# Shaping a minibinder for an LppU-family protein

A tyrosine sits on a strand of our target, an LppU/SCO3897 family protein from Mycobacteroides abscessus. Its side chain offers both an aromatic face and a hydroxyl, and its neighbours include an arginine and a phenylalanine. We began with a helical minibinder of 63 residues. Every structure and effect on binding described here came from computation, and none was measured.

The target sequence: MRKLHPALAALTCAAILAGCSSTEGSGGTTKTNESAKPSAQLNLTDIPGQFLQPSTLTDAGESLAPVHSCVNVGGAANRAELTIVDCGSKRHTYWVVRRVVTPDQCGDTDRPFYNNTAEGGEWTACLDLAWDNSHCMDIRKFDVFKVDCNAESKYRKLKPIKIITGAVTATDCPGIGFPHPARRFTICAEIVN

The starting binder: MDKEKFKKETEKKMRRLIYYIRNNNFDDKEKTIALLKAMKYIAEALGSSPIVKELEELLDALE

Backbone model:
């Protein structure tokens, strides 16, 4: 069982670091900025409260978006495609943390995937970004990619560096914060390279 | 329905439609853009700054 999988940011997926308080301005004011994370790894598999209860409010969409499944969201900005993928792979960009009827029921999860078709019914997968210790994320307005943290790239590479339980804003992050106010945890990440 | 409740209910419906558009291709890109622009006018009239921003970002991606 892969207990690790994480989390998330709703606001900062769109915000190009606007929600990050400790990297704005001039940097270099901090003692907690230093990512001294040598061998210790973040516990991204057991974020308390990440998976909500009840886990579903509908049976619709169960085959396409089972709760706890590992998924990718690809496709165009106006034709997103949800695909079940191998957990821990580069394509594993989101967790399905809940399945509900309408997107407003997803609360502070990082991204909804809403379906309303005659054959598939009305359902929403509530998705959290699948941060892990082995990859960096390139989070854009409509796309998320996992990339090697050491690869040369024109892309931004966000590496998770801290989980703050109880924090509901990004202000305590030494880098960029991905807050979850209702579930009361924040993922802190930093841009590498 | 008071003004605040009307605004909140309208915002829910607009978000639902935004996510429907994002996951299901309308047949015509130009009609989709026109629909998003009409929704933006409504969101501006409601004073729903977060929804206006979401619509602007989606329009930027499609235009």
């Amino acid at each position: 069982m892969r207990k690790l999988h994480p989390a998330l940011a709703a606001l900062t997926c769109a915000a190009i670091l606007a929600g990050c308080s400790s990297t704005e301005g001039s940097g270099g004011t901090t003692k907690t900025n230093e990512s001294a994370k040598p061998s210790a790894q973040l516990n991204l598999t057991d974020i308390p409260g990440q998976f909500l209860q009840p886990s579903t409010l509908t049976d619709a969409g169960e085959s396409l978006a089972p709760v706890h499944s590992c998924v990718n969201v690809g496709g165009a900005a106006n034709r997103a495609e949800l695909t079940i993928v191998d957990c821990g792979s580069k394509r594993h960009t989101y967790w399905v943390v809940r399945r509900v009827v309408t997107p407003d029921q997803c609360g502070d999860t990082d991204r909804p995937f809403y379906n309303n078709t005659a054959e598939g019914g009305e359902w929403t997968a509530c998705l959290d970004l699948a941060w892990d210790n082995s990859h960096c994320m390139d989070i854009r307005k409509f796309d998320v990619f996992k990339v090697d943290c050491n690869a040369e790239s024109k892309y931004r590479k966000l590496k998770p560096i801290k989980i703050i339980t109880g924090a509901v804003t990004a202000t305590d992050c030494p880098g960029i914060g991905f807050p979850h106010p209702a579930r009361r945890f924040t993922i802190c990440a930093e841009i590498v390279n | 329905m008071d003004k605040e409740k009307f605004k909140k209910e309208t915002e829910k419906k607009m978000r639902r439609l935004i996510y429907y558009i994002r996951n299901n291709n309308f047949d015509d890109k130009e009609k989709t853009i026109a629909l998003l622009k009409a929704m933006k006018y409504i969101a501006e009239a409601l004073g729903s700054s977060p929804i206006v921003k979401e619509l602007e970002e989606l329009l930027d991606a499609l235009e």

This starting design had no reliable modelled position on the target. All mutations were in the binder, and each mutant was built on the running best and compared with it.

## 1. K12->Y, I21->S and N25->Y

Our first mutant combined K12->Y and I21->S in helix 1 with N25->Y in the following loop, and was predicted to diminish binding. Neither it nor the starting design docked convincingly, so contacts could not explain the difference. The starting design stayed.

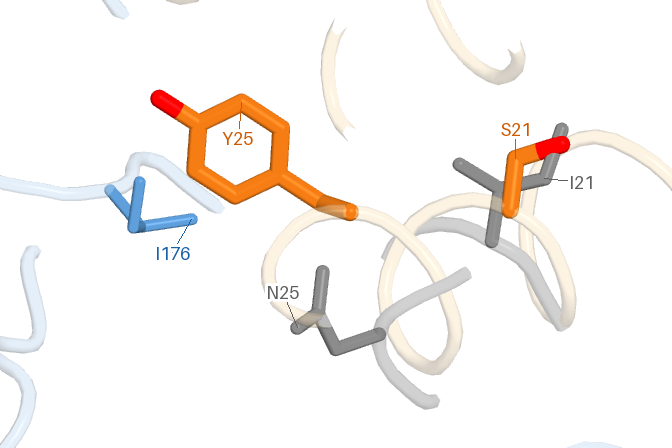
N25->Y and I21->S with target I176; in the close-ups, old side chains are gray, new ones orange and target residues blue. Dashes in these pictures mark polar contacts in a single prediction; the text follows the consensus of the predictions, so the two can differ.

## 2. L62->K

L62->K, near the end of helix 3, was predicted to be damaging. A hydrophobic side chain became a charged one, but with the placement still uncertain we could not tie the loss to any contact. Leucine was kept.

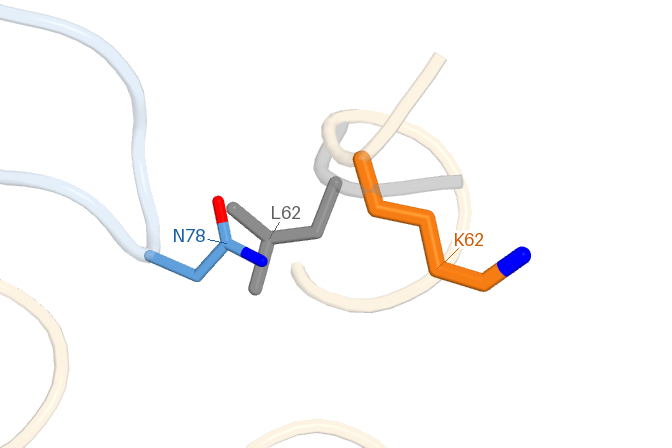
L62->K with target N78.

## 3. N23->D and F26->L

Together, N23->D at the end of helix 1 and F26->L in the loop were predicted to boost binding greatly. For the first time, the binder took up a well-defined position. Its D23 formed a salt bridge with target R111, rested against target F113 and Y114, and hydrogen-bonded to the backbone of Y114. Binder L26 made no consistent contact.

Aspartate is nearly the same shape as asparagine, but adds a negative charge suited to an arginine partner. That made it the likelier contributor, although the two mutations were not separated. This mutant became the running best.

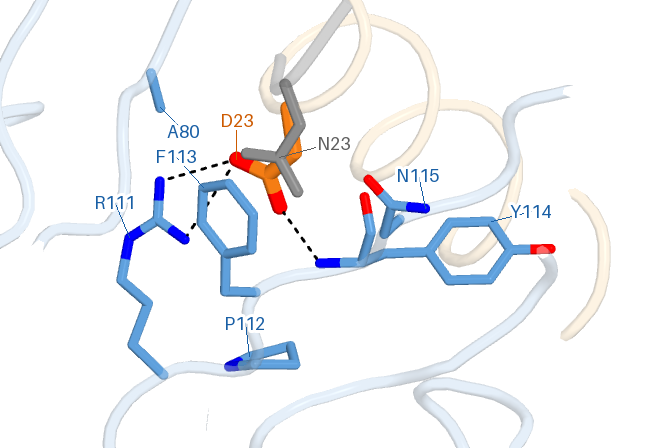
N23->D among target R111, F113 and Y114.

## 4. D23->Y and N25->W

With D23->Y and N25->W, we had a mutant expected to be a much weaker binder. Binder D23 had paired with target R111, and binder N25 had lain against target R79; now no dependable docking remained. Losing the charge or crowding the site with large rings could each have been responsible. Neither mutation was kept.

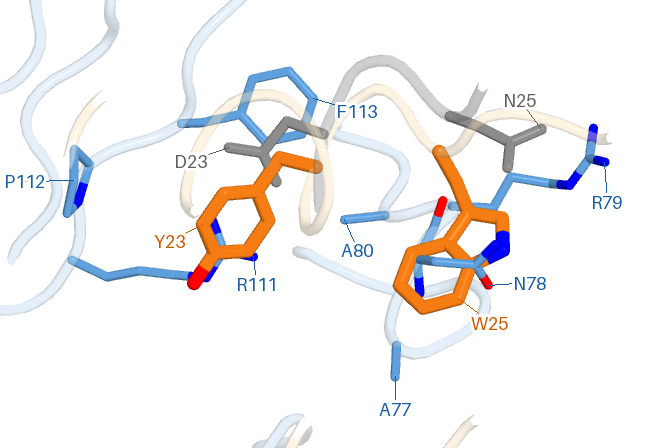
D23->Y and N25->W near target R79, R111 and F113.

## 5. K12->R, R22->E and N24->L

A large drop in binding was predicted for K12->R, R22->E and N24->L, and the mutant lacked a settled position. In the running best, binder K12 touched target D104, while the backbone of binder R22 hydrogen-bonded to that of target R79 and A80. Binder N24, in the loop, lay against target N115 and hydrogen-bonded to the backbone of target Y114 and N116.

Leucine's side chain cannot make those bonds, which may have outweighed any relief from removing a positive charge near target R111. All three mutations were dropped.

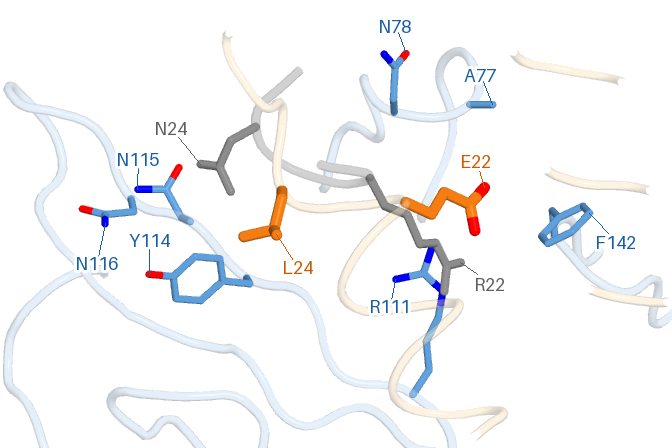
R22->E and N24->L with target R111, Y114, N115 and N116.

## 6. D23->Q

D23->Q, on its own, was predicted to be severely damaging. Glutamine can still form hydrogen bonds, but it is longer and neutral, so it could not reproduce the salt bridge to target R111. The defined binding mode disappeared. This isolated position 23, and suggested that it needed aspartate's charge, its short reach, or both. We stayed with aspartate.

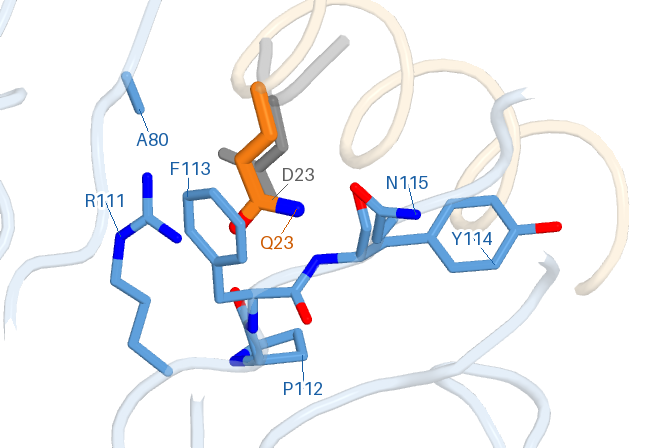
D23->Q beside target R111, F113 and Y114.

## 7. R22->V and L58->I

The pairing of R22->V in helix 1 with L58->I in helix 3 was predicted to diminish binding. Valine removed the like charge beside target R111 and touched target F142. It kept the backbone bond to target A80, but lost the one to target R79. Isoleucine stayed against target F142 while trading target A77 for K141.

Elsewhere, binder R16 gained a salt bridge with target E122, and binder D27 and T32 reached target N78. However, binder N25 left target R79 and binder L62 left target N78. The lost contacts may have mattered more than the improved charge pairing. The running best stood.

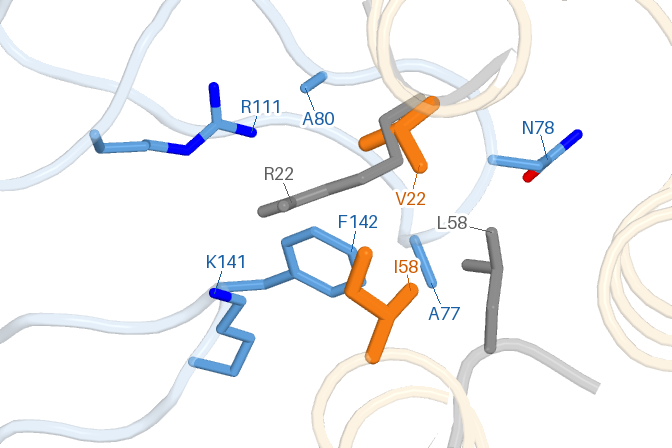
R22->V and L58->I with target A80, R111, K141 and F142.

## 8. Y19->R and N24->Q

Y19->R and N24->Q gave what was expected to be a far weaker binder, with no trustworthy placement. Binder Y19, in helix 1, had covered target P103, P112 and Y114, and such rings generally suit an aromatic partner. Glutamine retained the amide of binder N24, but its extra length may have misaligned the bonds to the target backbone. Either mutation could have done the harm, and both were discarded.

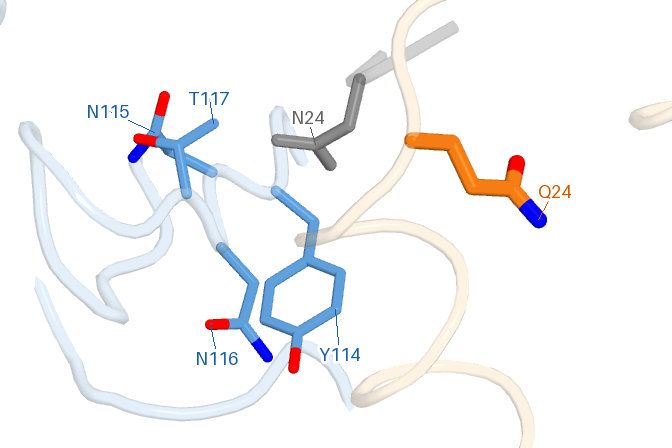
N24->Q alongside target Y114, N115 and N116.

## 9. R22->W and N25->E

R22->W with N25->E was predicted to be highly damaging. The old residues had both engaged the target loop around R79, and the mutant had no clear docking position. Glutamate might seem a good partner for that arginine, but any benefit went unseen alongside the tryptophan, whose bulk may have disturbed the close approach of the backbones. Neither was carried forward.

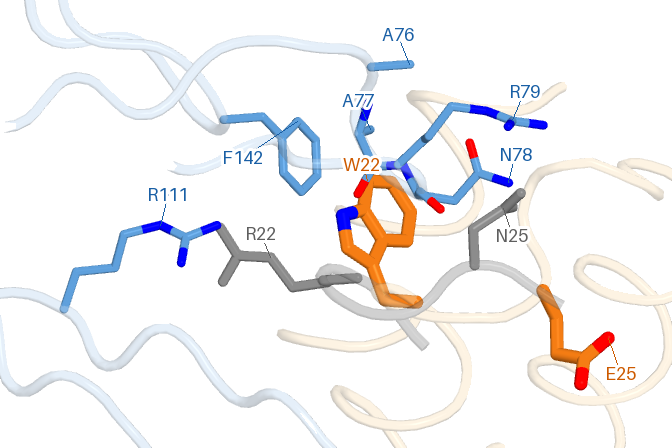
R22->W and N25->E by target N78, R79 and F142.

## 10. K12->Y, R22->W and D23->T

Three mutations in helix 1, K12->Y, R22->W and D23->T, were predicted to diminish binding sharply. Again the model could not place the binder with confidence. They removed the lysine beside target D104, put a large ring next to the target loop, and took away the acid paired with target R111. The last fitted the pattern at position 23, though the blame could not be divided. The running best was unchanged.

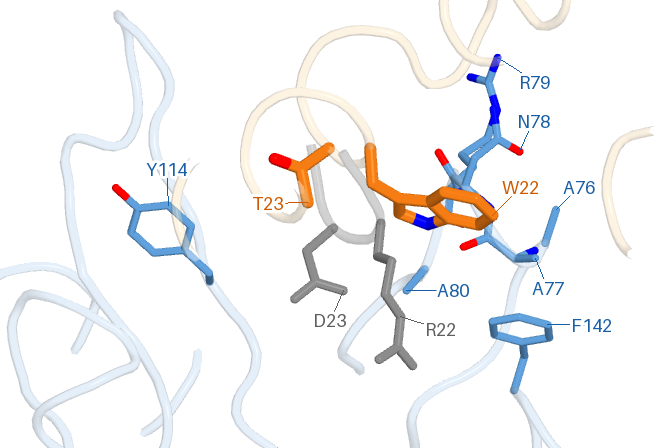
R22->W and D23->T with target R79, A80, Y114 and F142.

## 11. Y20->F

Removing a hydroxyl from helix 1 through Y20->F was predicted to be advantageous. Phenylalanine lay against target Y114 and N116, just as tyrosine had, but the binder shifted. Its Y19 gained target R111 and lost target P103, and its R22 came to rest on target F142. The benefit may have come from that reseating, since position 20 kept the same partners. This mutant became the running best.

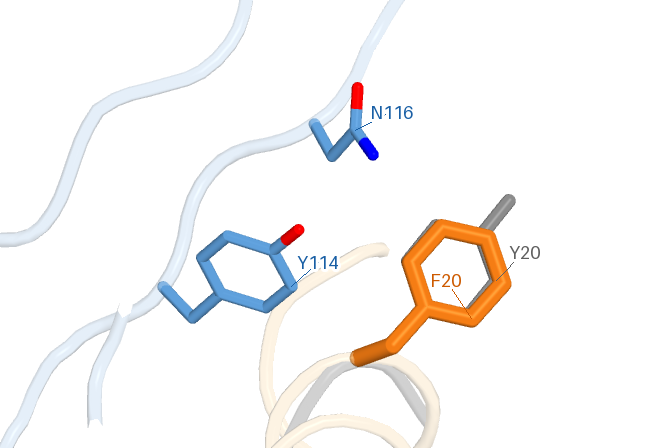
Y20->F against target Y114 and N116.

## 12. F20->E and D23->H

The mutant carrying F20->E and D23->H was expected to be a much weaker binder. It docked in a different arrangement. Glutamate made no lasting contact where the ring had met target Y114 and N116. Histidine, in place of the salt bridge to target R111, touched target V73 and F142 and hydrogen-bonded to the backbone of F142. Those contacts apparently could not replace the ring and the acid, so both mutations were dropped.

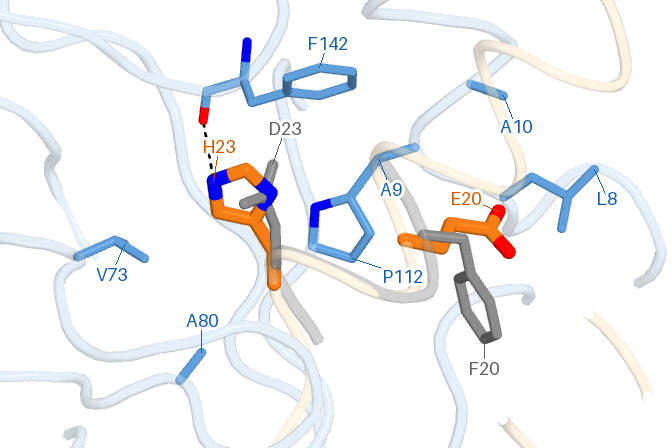
D23->H and F20->E with target V73, P112 and F142.

## 13. F20->W

F20->W was predicted to be tolerated, leaving binding about the same. The larger ring still met target Y114 and N116, and it added a hydrogen bond to the backbone of N116 as the binder shifted. The position thus seemed to accept different aromatic rings, although the extra bond brought no net gain. Phenylalanine stayed.

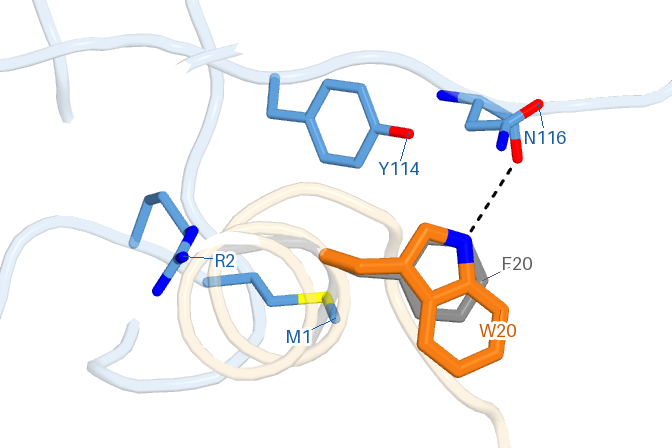
F20->W with target Y114 and N116.

## 14. D27->E and I51->V

Two conservative mutations, D27->E in the loop and I51->V in helix 3, were predicted to make little difference to binding. Neither position held a persistent target contact before or after, which fitted that result. The binder moved and brought its E57 against target F142, but the running best was retained.

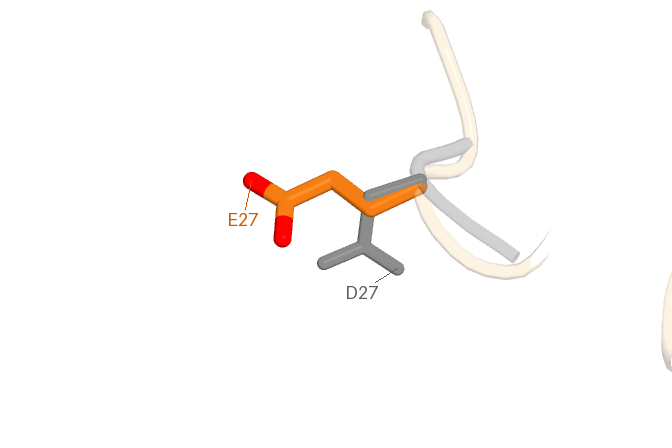
D27->E, with no target residue near enough to be drawn.

## 15. K13->E, F20->Y and D27->E

K13->E, F20->Y and D27->E were together predicted to boost binding. Binder position 13, in helix 1, remained out of steady contact, and binder E27 only grazed target R79. The restored tyrosine sat against target Y114 and N116 as before. The binder shifted, and its R16 gave up target T102 and gained a hydrogen bond to target Y114.

The contacts did not single out a cause. Phenylalanine had previously outperformed tyrosine, and D27->E had appeared in a neutral mutant, so K13->E or the combination may have acted indirectly. All three mutations entered the new running best.

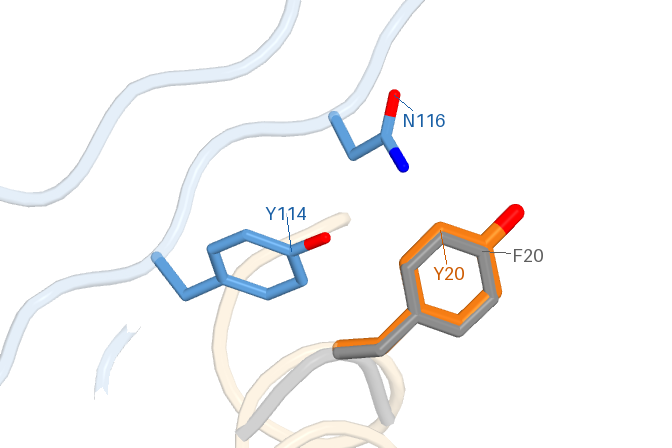
F20->Y next to target Y114 and N116.

## 16. K12->L and Y19->L

Placing leucines in helix 1, K12->L and Y19->L, was predicted to be very damaging. Binder L12 still touched target D104, but offered it no positive charge. Binder L19 kept target P112 and Y114 while exchanging target R111 for P103. Hydrogen bonds also vanished between binder R16 and target Y114, and between binder N25 and target R79.

Merely touching the same region seemed insufficient, though we could not tell whether the charge or the ring was missed more. Both leucines were rejected.

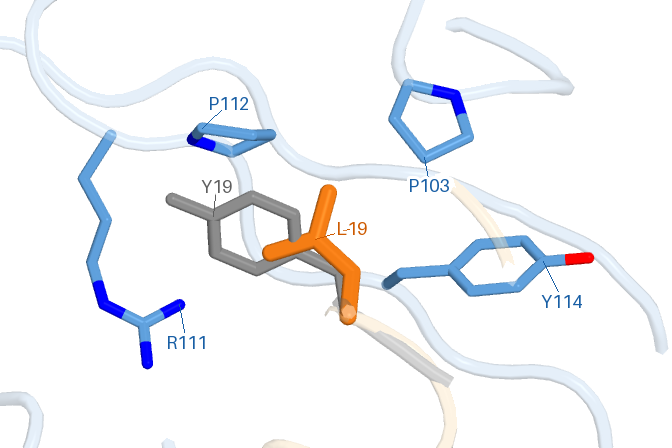
Y19->L among target P103, R111, P112 and Y114.

## 17. Y19->L and D23->W

For Y19->L with D23->W, the prediction was a far weaker binder, and no reliable complex emerged. Both original residues had contacted target R111 and Y114, one through its ring and the other through its acid group. Removing them together probably stripped the centre of the interface. The running best remained in place.

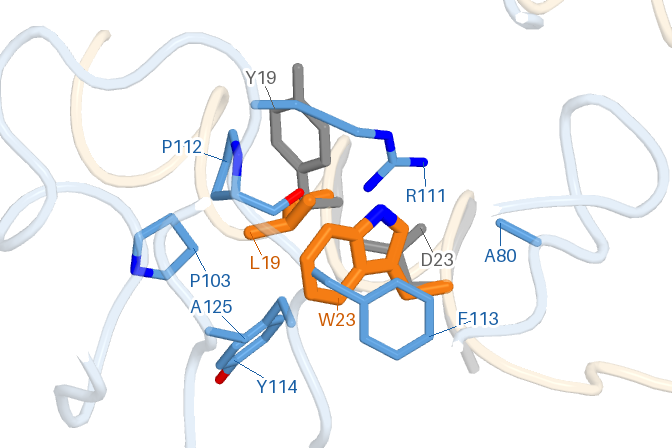
D23->W and Y19->L near target R111, P112, F113 and Y114.

## 18. R16->I, Y20->Q and L62->F

R16->I, Y20->Q and L62->F were predicted to diminish binding substantially. Binder R16 had lain against target P103 and Y114 and hydrogen-bonded to the latter, whereas isoleucine only brushed P103. Glutamine kept target Y114 but lost N116, meeting target L4, H5 and P103 instead. Phenylalanine, like leucine, touched target N78.

As the binder shifted, its R22 gained hydrogen bonds to the backbone of target A77 and F142. Yet binder K12 left target D104, binder N25 lost its bond to target R79, and binder L58 left target A77. A loosened hold around target Y114 was a plausible cause, and none of these mutations was kept.

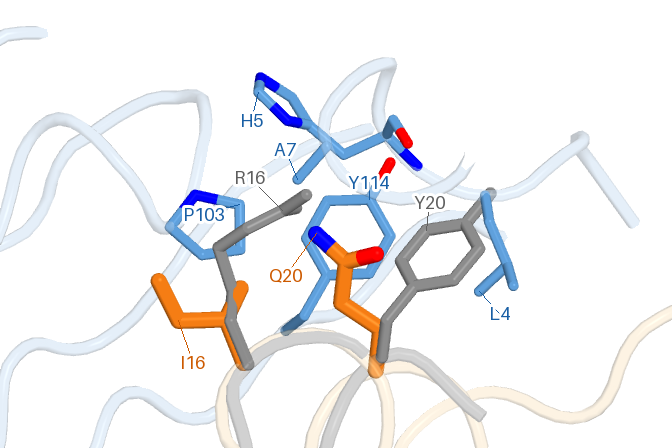
Y20->Q and R16->I with target L4, H5, P103 and Y114.

## What the predictions favored

Mutant 15 was the best overall. It differed from the start by K13->E, N23->D, F26->L and D27->E, had a confidently modelled interface, and was expected to be a far stronger binder.

Its sequence: MDKEKFKKETEKEMRRLIYYIRDNNLEDKEKTIALLKAMKYIAEALGSSPIVKELEELLDALE

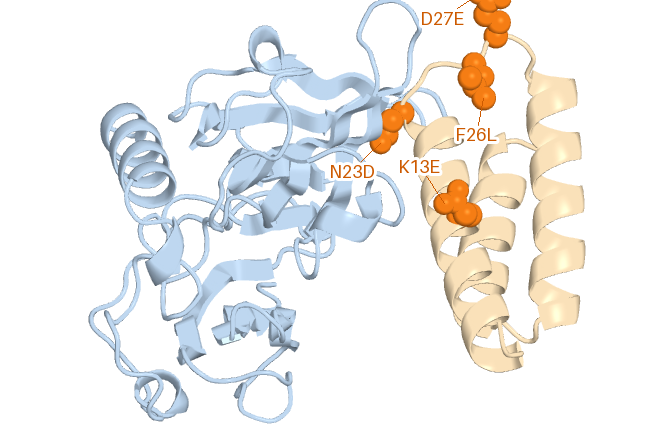
The final complex, with the target pale blue, the binder pale orange and side chains that differ from the start shown as orange spheres.

Above all, the predictions favored a short acid at binder position 23, paired with target R111 and bonded to the backbone of target Y114. Every mutant that replaced this aspartate fared much worse. Around target Y114, they favored a tyrosine at binder position 19, an aromatic ring at 20, an arginine at 16 and a short amide at 24. A lysine at binder position 12 faced target D104. Support for these came mostly from combined mutations, so their individual weights remained uncertain.

On the other side of the site, the favored design held the target loop from A77 to A80 through the backbone of binder R22 and L26, with help from binder N25. Helix 3 added binder E57 against target K141, binder L58 and A61 against target F142, and binder L62 against target N78.

The predictions argued against neutral or bulky residues at binder position 23, against losing the rings at 19 and 20, and against lengthening the side chain at 24 or making it hydrophobic. Mutants that replaced binder R22 also did worse, despite its like charge near target R111. What this target appeared to want was a precisely placed acid, supported by aromatic packing and hydrogen bonds to its backbone.